# Recognizing an acidic surface on ribosomal protein uL22

A surface crowded with carboxylates poses a hard problem for a binder. Acidic side chains are well hydrated, and covering them costs energy unless hydrogen bonds or salt bridges replace the displaced water. The site studied here, on large ribosomal subunit protein uL22 from Agrobacterium fabrum, mixed such groups with aliphatic side chains across helices and loops.

Target sequence: MAKAKTERRLKDNEAQAIARTLRVSPQKLNLVAALIRGKKVDRALAELEFSRKRIAGTVKKTLESAIANAENNHDLDVDALVVAEAYVGKSITMKRFHARGRGRASRIEKPFAHLTIVVREVEEKGEAA

Starting antibody Fv: VH: QVQLQESGPGLVKPSETLSLTCTVSGFSVRYGPKHWVRQAPGKGLEWLGVIESNGKTNYNTPFTSRLTISVDTSKNQFSLKLSSVTAADTAVYYCARGTRRSFFHWGQGTLVTVSS VL: EIVLTQSPDFQSVTPKEKVTITCRASQSIGTNLHWYQQKPDQSPKLLIKHASTLLSGIPSRFSGSGSGTDFTLTINSLEAEDAATYYCQQNQNGQATFGQGTKLEIK

The predicted pose of the binder on its target:
Amino acid sequence: MAKAKTERRLKDNEAQAIARTLRVSPQKLNLVAALIRGKKVDRALAELEFSRKRIAGTVKKTLESAIANAENNHDLDVDALVVAEAYVGKSITMKRFHARGRGRASRIEKPFAHLTIVVREVEEKGEAA
Amino acid sequence: QVQLQESGPGLVKPSETLSLTCTVSGFSVRYGPKHWVRQAPGKGLEWLGVIESNGKTNYNTPFTSRLTISVDTSKNQFSLKLSSVTAADTAVYYCARGTRRSFFHWGQGTLVTVSS
Amino acid sequence: EIVLTQSPDFQSVTPKEKVTITCRASQSIGTNLHWYQQKPDQSPKLLIKHASTLLSGIPSRFSGSGSGTDFTLTINSLEAEDAATYYCQQNQNGQATFGQGTKLEIK
């Protein structure tokens, strides 16, 4: 069993959610995660809702879990959250065998990924310059 | 930039139900805590209750039998109903958002007068 | 119920002077104490959260301190625009309460 990567320590104004063992390539998942990095959570939710990719729904659910965690367990102002981090890691690789008409089995590897979303409470623009 | 706006009748007869709506813009009402606070004329602030994103409500104890807070996600609104009102319920009513513990965003407030 | 008692109820203050407002909780609330400013005919505005954390956009002349049961809001050099009513608020146990308010006026 592979050892889990050490998570970074969350700041007091952060909350996170992790979706594990997603049946999608890490590359495809990262394309969707990139849509939301650095955005206010309201805007990020809209981007995911209007995305045509099936995995966007899963990313949206993960973001909603991070928002709920921020509200329920971290006492953060949900209206001030941004997506501070949205990163993808490889979870496991599922090996699958196909019988072929040539009489030999071939291997198809279907990678699994995990998604970590960190939301952070940010202050409104207070700086004039 | 979240904005909150209270609306509803400014005059309610005694024993009837006070009903107010808070319209949220700049953020989805589905997420975050939704509070109601009131202030009787010339008096201090009084917290009434909250509805959380999961639908759980927590009401200030004197109001538990009379107060209902609800959410309408299709209109991006949350609402207050206070039943069996008396003159003591005359106040400016504010909707607010923020954390479960503190109130970062306030509506402008609406005066509701309970009078025959 | 956690009762918050503010002192004084009213204070008339010369500009540029230091103003101190106290809030005493009937039981320990750690640092779960927040300060609001309310000007006439306006909604309350959060100034300080968690006893001492100044919100963005609030002038640095405002500060907060305290823990447990005794809390203080300080305005180090009062400006004319600071004439308002100030409230402390807690929500330690899910039942939010406010202090009775402190009205500041400018002489």
């Amino acid at each position: 069993m592979a050892k889990a990567k050490t998570e970074r320590r969350l700041k007091d104004n952060e909350a996170q959610a992790i979706a594990r063992t997603l049946r999608v390539s890490p590359q495809k998942l990262n394309l969707v995660a990139a849509l939301i990095r650095g955005k206010k959570v309201d805007r990020a939710l809209a981007e995911l809702e209007f995305s045509r990719k099936r995995i966007a729904g899963t990313v949206k659910k993960t973001l909603e879990s991070a928002i709920a965690n921020a509200e329920n367990n971290h006492d953060l102002d949900v209206d001030a959250l941004v997506v501070a981090e949205a990163y993808v890691g490889k979870s496991i690789t599922m090996k699958r065998f196909h019988a072929r008409g040539r009489g030999r089995a071939s291997r198809i590897e279907k990678p699994f990924a995990h998604l970590t979303i960190v939301v952070r409470e940010v202050e409104e623009k207070g700086e004039a310059a | 930039q979240v904005q909150l706006q209270e609306s509803g009748p400014g005059l309610v007869k005694p024993s009837e139900t006070l009903s107010l709506t808070c319209t949220v813009s700049g953020f989805s009402v589905r997420y975050g805590p939704k509070h109601w606070v009131r202030q009787a004329p010339g008096k201090g602030l009084e917290w009434l209750g909250v509805i959380e994103s999961n639908g759980k409500t927590n009401y200030n104890t004197p109001f538990t039998s009379r107060l209902t807070i609800s959410v309408d996600t299709s209109k991006n609104q949350f609402s207050l109903k206070l039943s069996s009102v008396t003159a003591a319920d005359t106040a400016v009513y504010y909707c607010a958002r923020g954390t479960r513990r503190s109130f970062f965003h306030w509506g402008q407030g609406t005066l509701v007068t309970v009078s025959s | 119920e956690i009762v918050l008692t503010q002192s004084p109820d009213f204070q008339s203050v010369t500009p540029k002077e230091k103003v101190t407002i106290t809030c005493r909780a009937s039981q320990s609330i750690g640092t779960n104490l927040h300060w609001y400013q309310q000007k006439p005919d306006q909604s309350p505005k959060l100034l300080i959260k968690h006893a001492s954390t100044l919100l963005s956009g609030i002038p640095s002349r405002f500060s907060g301190s305290g823990s447990g049961t005794d809390f203080t809001l300080t305005i180090n050099s009062l400006e004319a625009e600071d004439a308002a009513t100030y409230y402390c608020q807690q929500n330690q146990n899910g039942q939010a309460t406010f202090g009775q308010g402190t009205k500041l006026e400018i002489k």

All structures and binding effects were computed rather than measured, and they may be mistaken. HC and LC mark the antibody's heavy and light chains, and residues without a prefix belong to the target. Numbering is sequential along each chain. Each trial was made from, and compared with, the best design so far, called the reference.

## The heavy-chain loops against the helices

Trial 1 combined HC Y31R with HC R100Y. The tyrosine, in CDR-H1, had lain against L45, E64 and I67 and hydrogen-bonded to E64, while the CDR-H3 arginine had only grazed E71, N72 and D75. The pair was predicted to be severely damaging, and no reliable binding geometry emerged. Losing an aromatic ring from an aliphatic patch may have outweighed any attraction between the new arginine and nearby acids.

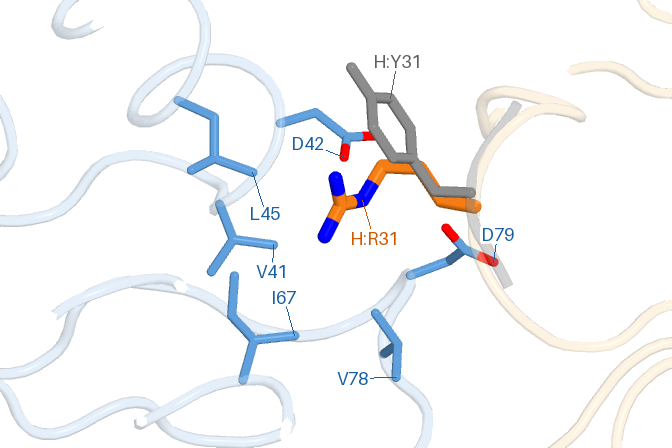
HC Y31R is shown near V41, D42, L45 and I67, with the old side chain gray, the new one orange and target residues blue. Dashes in these pictures mark polar contacts in a single prediction; the description keeps to bonds found in a majority of the models.

Trial 2 introduced HC G32Y and HC S53Y. The glycine had made glancing contact with E71 and V78, and the CDR-H2 serine had hydrogen-bonded to E71 through both backbone and side chain. These swaps were predicted to destabilize the complex greatly. The antibody could not be placed with confidence, perhaps because there was too little room for the rings.

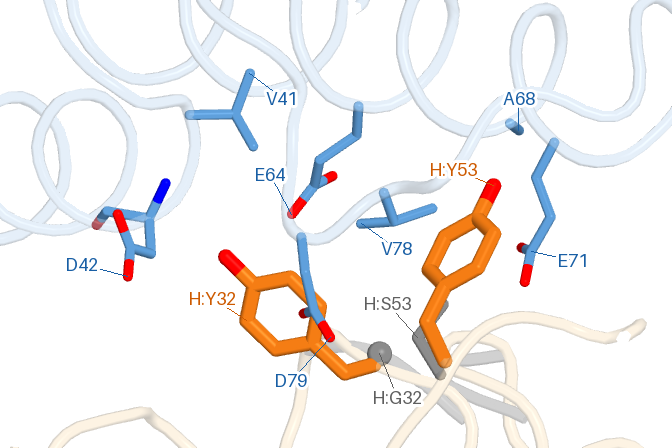
HC G32Y and HC S53Y are shown with E64, A68, E71 and V78.

In trial 3, HC F27V and HC Y31I replaced CDR-H1 aromatics, and HC G98K added a side chain in CDR-H3. The phenylalanine had rested on V41, D42, V78 and D79, the tyrosine on L45, E64 and I67, and the glycine had skirted L76 through D79. The prediction was strongly destabilizing, with no dependable pose. Smaller branched residues may have covered the patch poorly, or the lysine may have crowded the target loop.

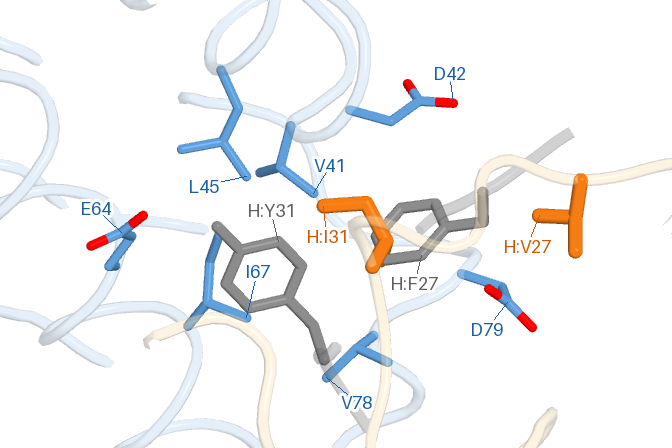
HC Y31I and HC F27V appear among V41, D42, L45, E64, I67 and V78.

Trial 4 made the swaps HC F27E, HC S28A and HC G98I. The phenylalanine and glycine had the contacts just described, and the serine's backbone had bonded to D42. Severe damage was predicted, and the bound arrangement remained uncertain. A glutamate near D42 and D79 would invite repulsion, and the isoleucine may have added unwelcome bulk.

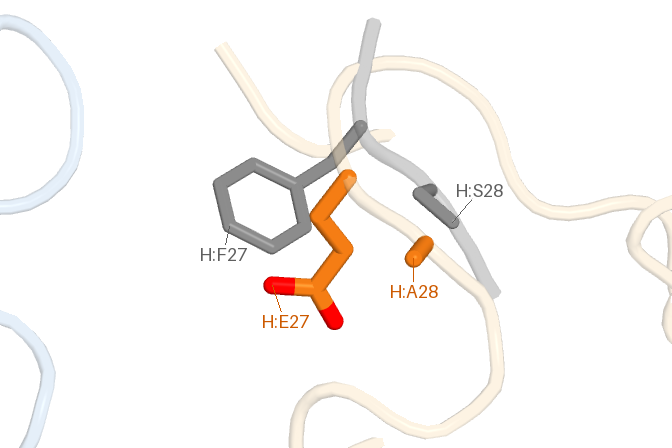
HC F27E and HC S28A are shown, with no target residue near enough to draw.

## The loop from D75 to D79 and its neighbors

Trial 5 joined HC F27W to the CDR-H3 swaps HC R97Y and HC F104K. HC F27 had covered the patch around V41 and V78, HC R97 had formed a salt bridge with D79, and HC F104 had leaned on D77. The set was predicted to be damaging. Tryptophan kept the same partners, tyrosine met V78 and D79, and lysine paired with D77, D79 and E124. However, the arginine's bridge disappeared, as did hydrogen bonds from HC T99 to D75 and HC H105 to D77. The new ion pairs apparently did not make up for the disturbed network.

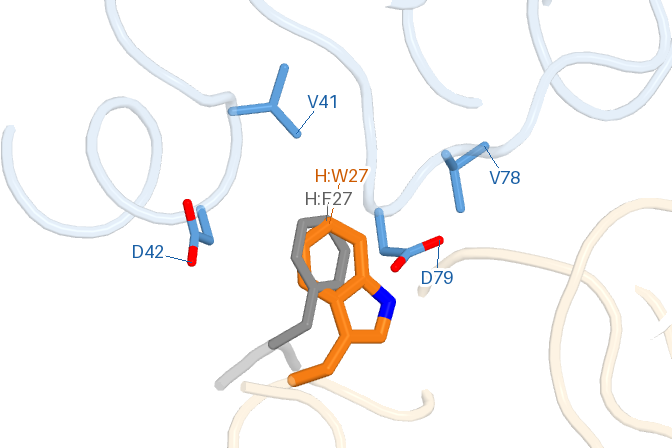
HC F27W is shown beside V41, D42, V78 and D79.

Trial 6 comprised HC S53D, HC F104Y and LC G30D. The serine had bonded to E71 and the phenylalanine had touched D77, whereas the CDR-L1 glycine had no lasting contact. Together the swaps were predicted to stabilize the complex, and all were carried forward. The tyrosine stayed on D77 and added a hydrogen bond to the D75 backbone, while neither aspartate engaged the target steadily. The pose shifted, bringing HC G26 and HC F27 to K40 and separating HC R30 and HC Y31 from E64. No single swap could be credited.

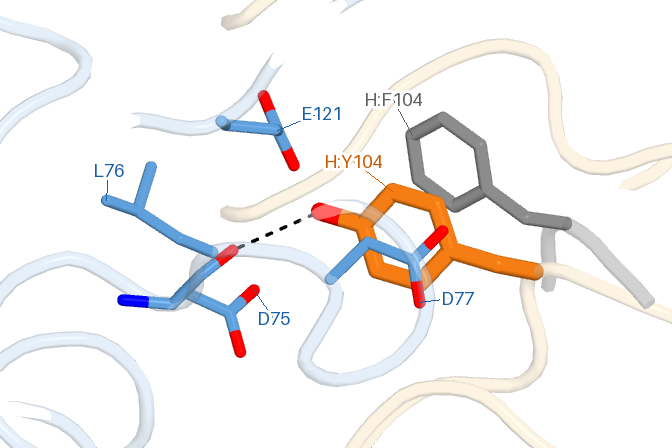
HC F104Y is shown with D75, L76, D77 and E121.

Trial 7 paired HC S28K with HC Y31F. In the new reference, the serine contacted D42, and the tyrosine lay against D42 and L45 with a hydrogen bond to E49. A less stable complex was predicted. The pose moved again and the K40 contacts were lost, leaving the lysine just brushing E49 and the phenylalanine on L45, E64 and I67. Removal of the tyrosine hydroxyl or loss of the serine's hold on D42 could have been responsible.

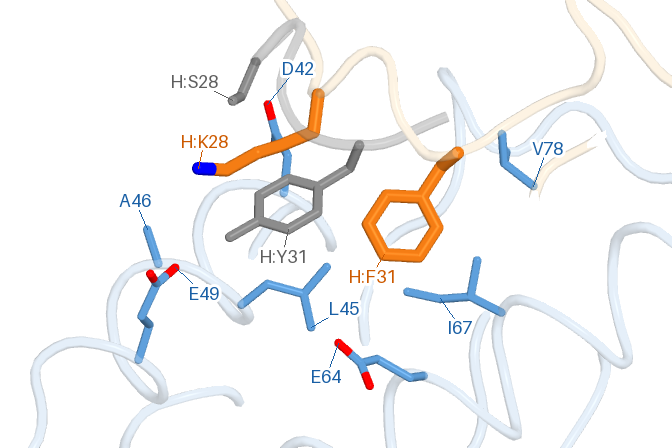
HC Y31F and HC S28K appear near D42, L45, E49, E64 and I67.

Trial 8 reversed two earlier swaps through HC D53S and HC Y104F, and added HC N54S. Of the outgoing residues, only the tyrosine had steady partners, D77 and the D75 backbone. The combination was predicted to be tolerated without gain, so the reference stood. HC S53 regained a bond to E71, while the phenylalanine kept only D77. These effects may have offset each other, but the contacts left the advantage in trial 6 unexplained.

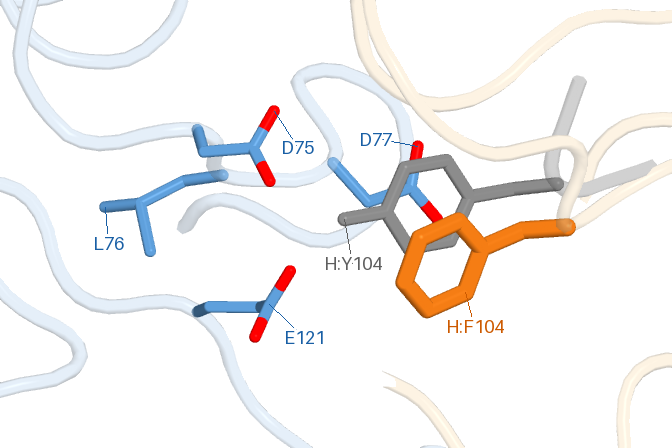
HC Y104F is shown beside D75, L76, D77 and E121.

In trial 9, HC R30K replaced an arginine then paired with E49, and HC Y104H replaced the tyrosine contacting D75 and D77. The pair was predicted to be slightly advantageous and entered the reference. Histidine retained the D77 contact, and lysine sat near the like-charged K60, neither an obvious benefit. The small gain may have come from a shift in pose that returned HC Y31 to E64 and HC P33 to E71.

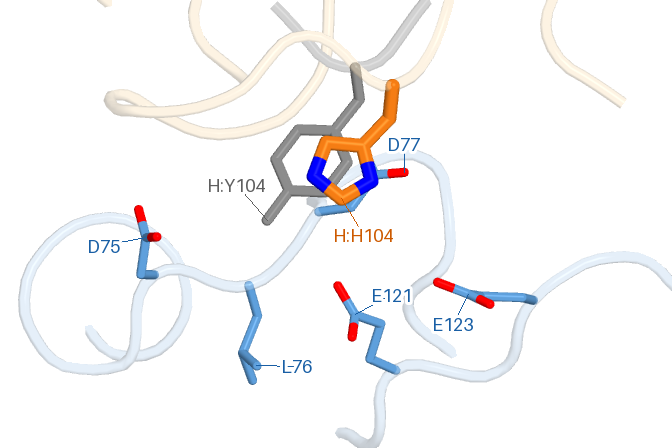
HC Y104H is shown with D75, L76, D77, E121 and E123.

## The light chain and the acidic tail

Trial 10 tested LC K49H and LC S56N. The framework lysine had formed a salt bridge with E121, and the CDR-L2 serine had contacted E123. Predicted stability hardly changed, and neither swap was kept. Histidine found no steady partner, while asparagine lay against E123 and bonded to the E124 backbone. The E121 bridge therefore seemed dispensable or readily compensated.

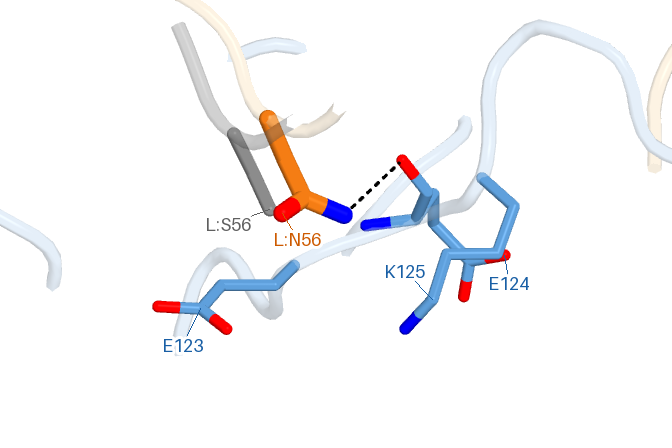
LC S56N appears alongside E123, E124 and K125.

## The junction of E71, N72 and D75

Trial 11 brought together HC P33A, HC K34H and HC S102V. The proline had rested on E71, and the other two residues had no persistent target contact. This set was predicted to stabilize the complex and became the reference. Alanine, which has the backbone NH that proline lacks, made a main-chain hydrogen bond to E71, and valine settled against D75. As the pose adjusted, HC F27 reached L45, HC T99 met E71 and HC R101 bonded to the N72 backbone, although HC S28 lost its bond to D42. The new donor and added packing plausibly helped, but their contributions were not separated.

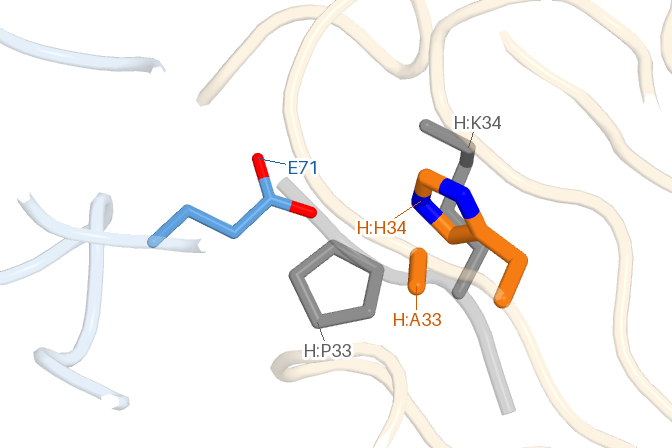
HC P33A and HC K34H are shown with E71.

Trial 12 combined HC G32S, HC H104Y and LC Q92Y. The glycine had lightly touched E71 and V78, the histidine now bonded to the D75 backbone while resting on D77, and the CDR-L3 glutamine had no steady partner. The swaps were predicted to be neutral and were not retained. Serine remained in marginal contact, HC Y104 kept the histidine's interactions and added L76, and LC Y92 stayed unengaged. Either ring seemed adequate at HC position 104.

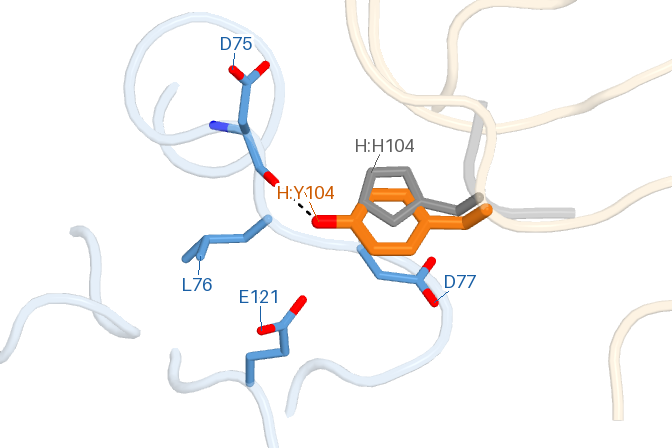
HC H104Y is shown against D75, L76, D77 and E121.

Trial 13 consisted of HC A33K, HC R100L and LC H50M. The old residues had hydrogen-bonded to E71, the N72 backbone and D75, respectively. The set was predicted to be tolerated, leaving the reference unchanged. Lysine formed a salt bridge with E71 and a hydrogen bond to N72, but leucine had no steady contact and methionine scarcely reached D75. Gains and losses probably cancelled.

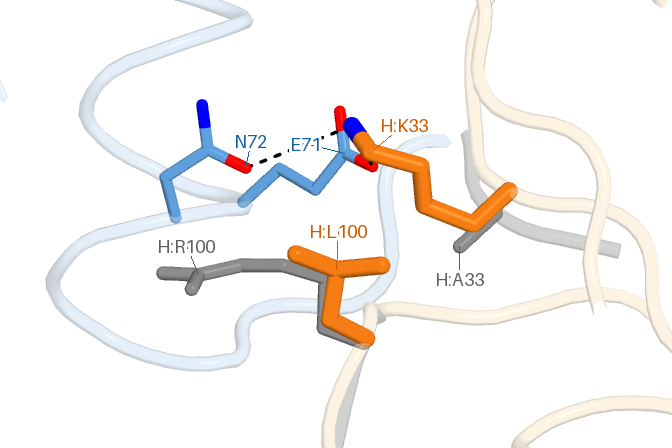
HC A33K and HC R100L appear with E71 and N72.

Trial 14 coupled HC T99A with HC H104Y. The threonine had fitted against E71 and D75 and hydrogen-bonded to the latter, and the histidine had contacted D75 and D77. Slight destabilization was predicted, and the pair was set aside. Alanine kept only the packing against D75, while tyrosine added L76 and a bond to E121. Since the same tyrosine swap had been tolerated in trial 12, the missing threonine was the likelier cause.

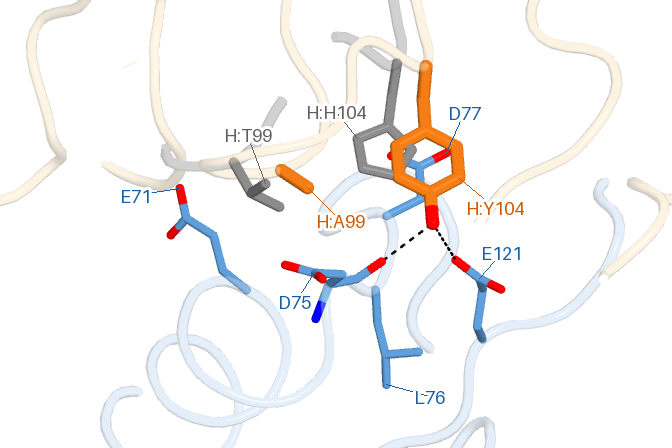
HC H104Y and HC T99A are shown among E71, D75, L76, D77 and E121.

In trial 15, HC G32S and HC H104Y were accompanied by LC N93D. The glycine had bordered E71 and V78, the histidine had engaged D75 and D77, and the CDR-L3 asparagine lacked a regular partner. The predicted effect was negligible, and the reference held. Serine again only grazed the target, tyrosine spread across D75 to D77, and aspartate made no lasting contact. The larger ring's extra packing again appeared to add little.

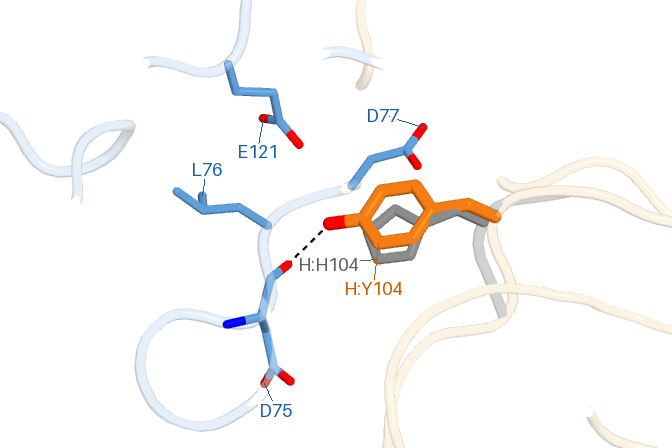
HC H104Y is shown near D75, L76, D77 and E121.

Trial 16 applied HC G32I, HC T99R and HC H104Y, replacing the glycine near E71 and V78, the threonine bonded to D75 and the histidine on D75 and D77. The set was predicted to be highly damaging and gave no trustworthy pose. Given the earlier tolerance of this tyrosine, crowding by isoleucine or arginine was the more plausible explanation.

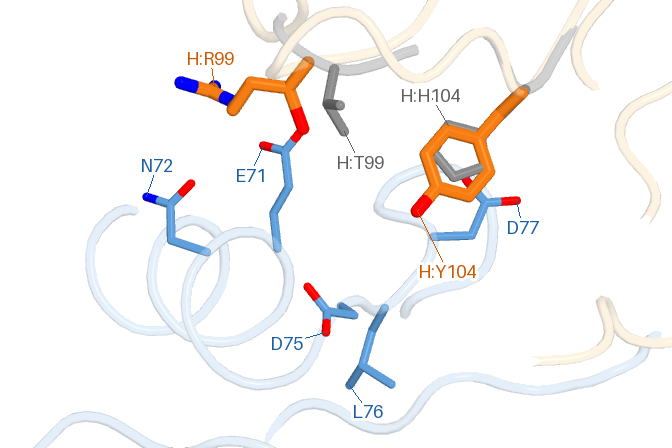
HC T99R and HC H104Y appear with E71, N72, D75, L76 and D77.

## The interface as a whole

The best design of the series was that of trial 11, predicted to form a far more stable complex than the starting antibody. It carried HC R30K, HC P33A, HC K34H, HC S53D, HC S102V, HC F104H and LC G30D.

Its sequence: VH: QVQLQESGPGLVKPSETLSLTCTVSGFSVKYGAHHWVRQAPGKGLEWLGVIEDNGKTNYNTPFTSRLTISVDTSKNQFSLKLSSVTAADTAVYYCARGTRRVFHHWGQGTLVTVSS VL: EIVLTQSPDFQSVTPKEKVTITCRASQSIDTNLHWYQQKPDQSPKLLIKHASTLLSGIPSRFSGSGSGTDFTLTINSLEAEDAATYYCQQNQNGQATFGQGTKLEIK

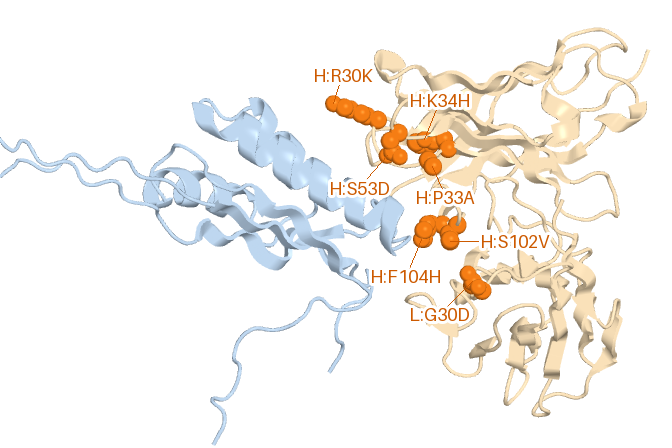
The whole complex is shown with the target pale blue, the binder pale orange and side chains that differ from the start as orange spheres.

The predictions favored an interface carried mainly by CDR-H1 and CDR-H3, although swaps always came in groups and individual preferences remained inferences. On the helices, they favored aromatic cover, with phenylalanine at HC 27 over V41, L45 and the adjoining V78, and tyrosine at HC 31 spanning L45 and E64. A residue with a free backbone NH at HC 33 suited E71.

Along the acidic loop, the favored arrangement used well-placed polar partners: HC R97 for D79, HC T99 and HC R101 for D75, and HC H105 for D77. HC V102 added packing against D75, and HC 104 accepted histidine, tyrosine or phenylalanine against D77. The light-chain positions tested were comparatively permissive.

The predictions argued against large side chains at HC G32 and HC G98, against removing the CDR-H1 aromatics, and against replacing HC R97 or HC T99. Even on so acidic a target, adding lysine or arginine was no dependable route to better predicted binding, and fit and hydrogen-bond placement appeared to matter more than net charge.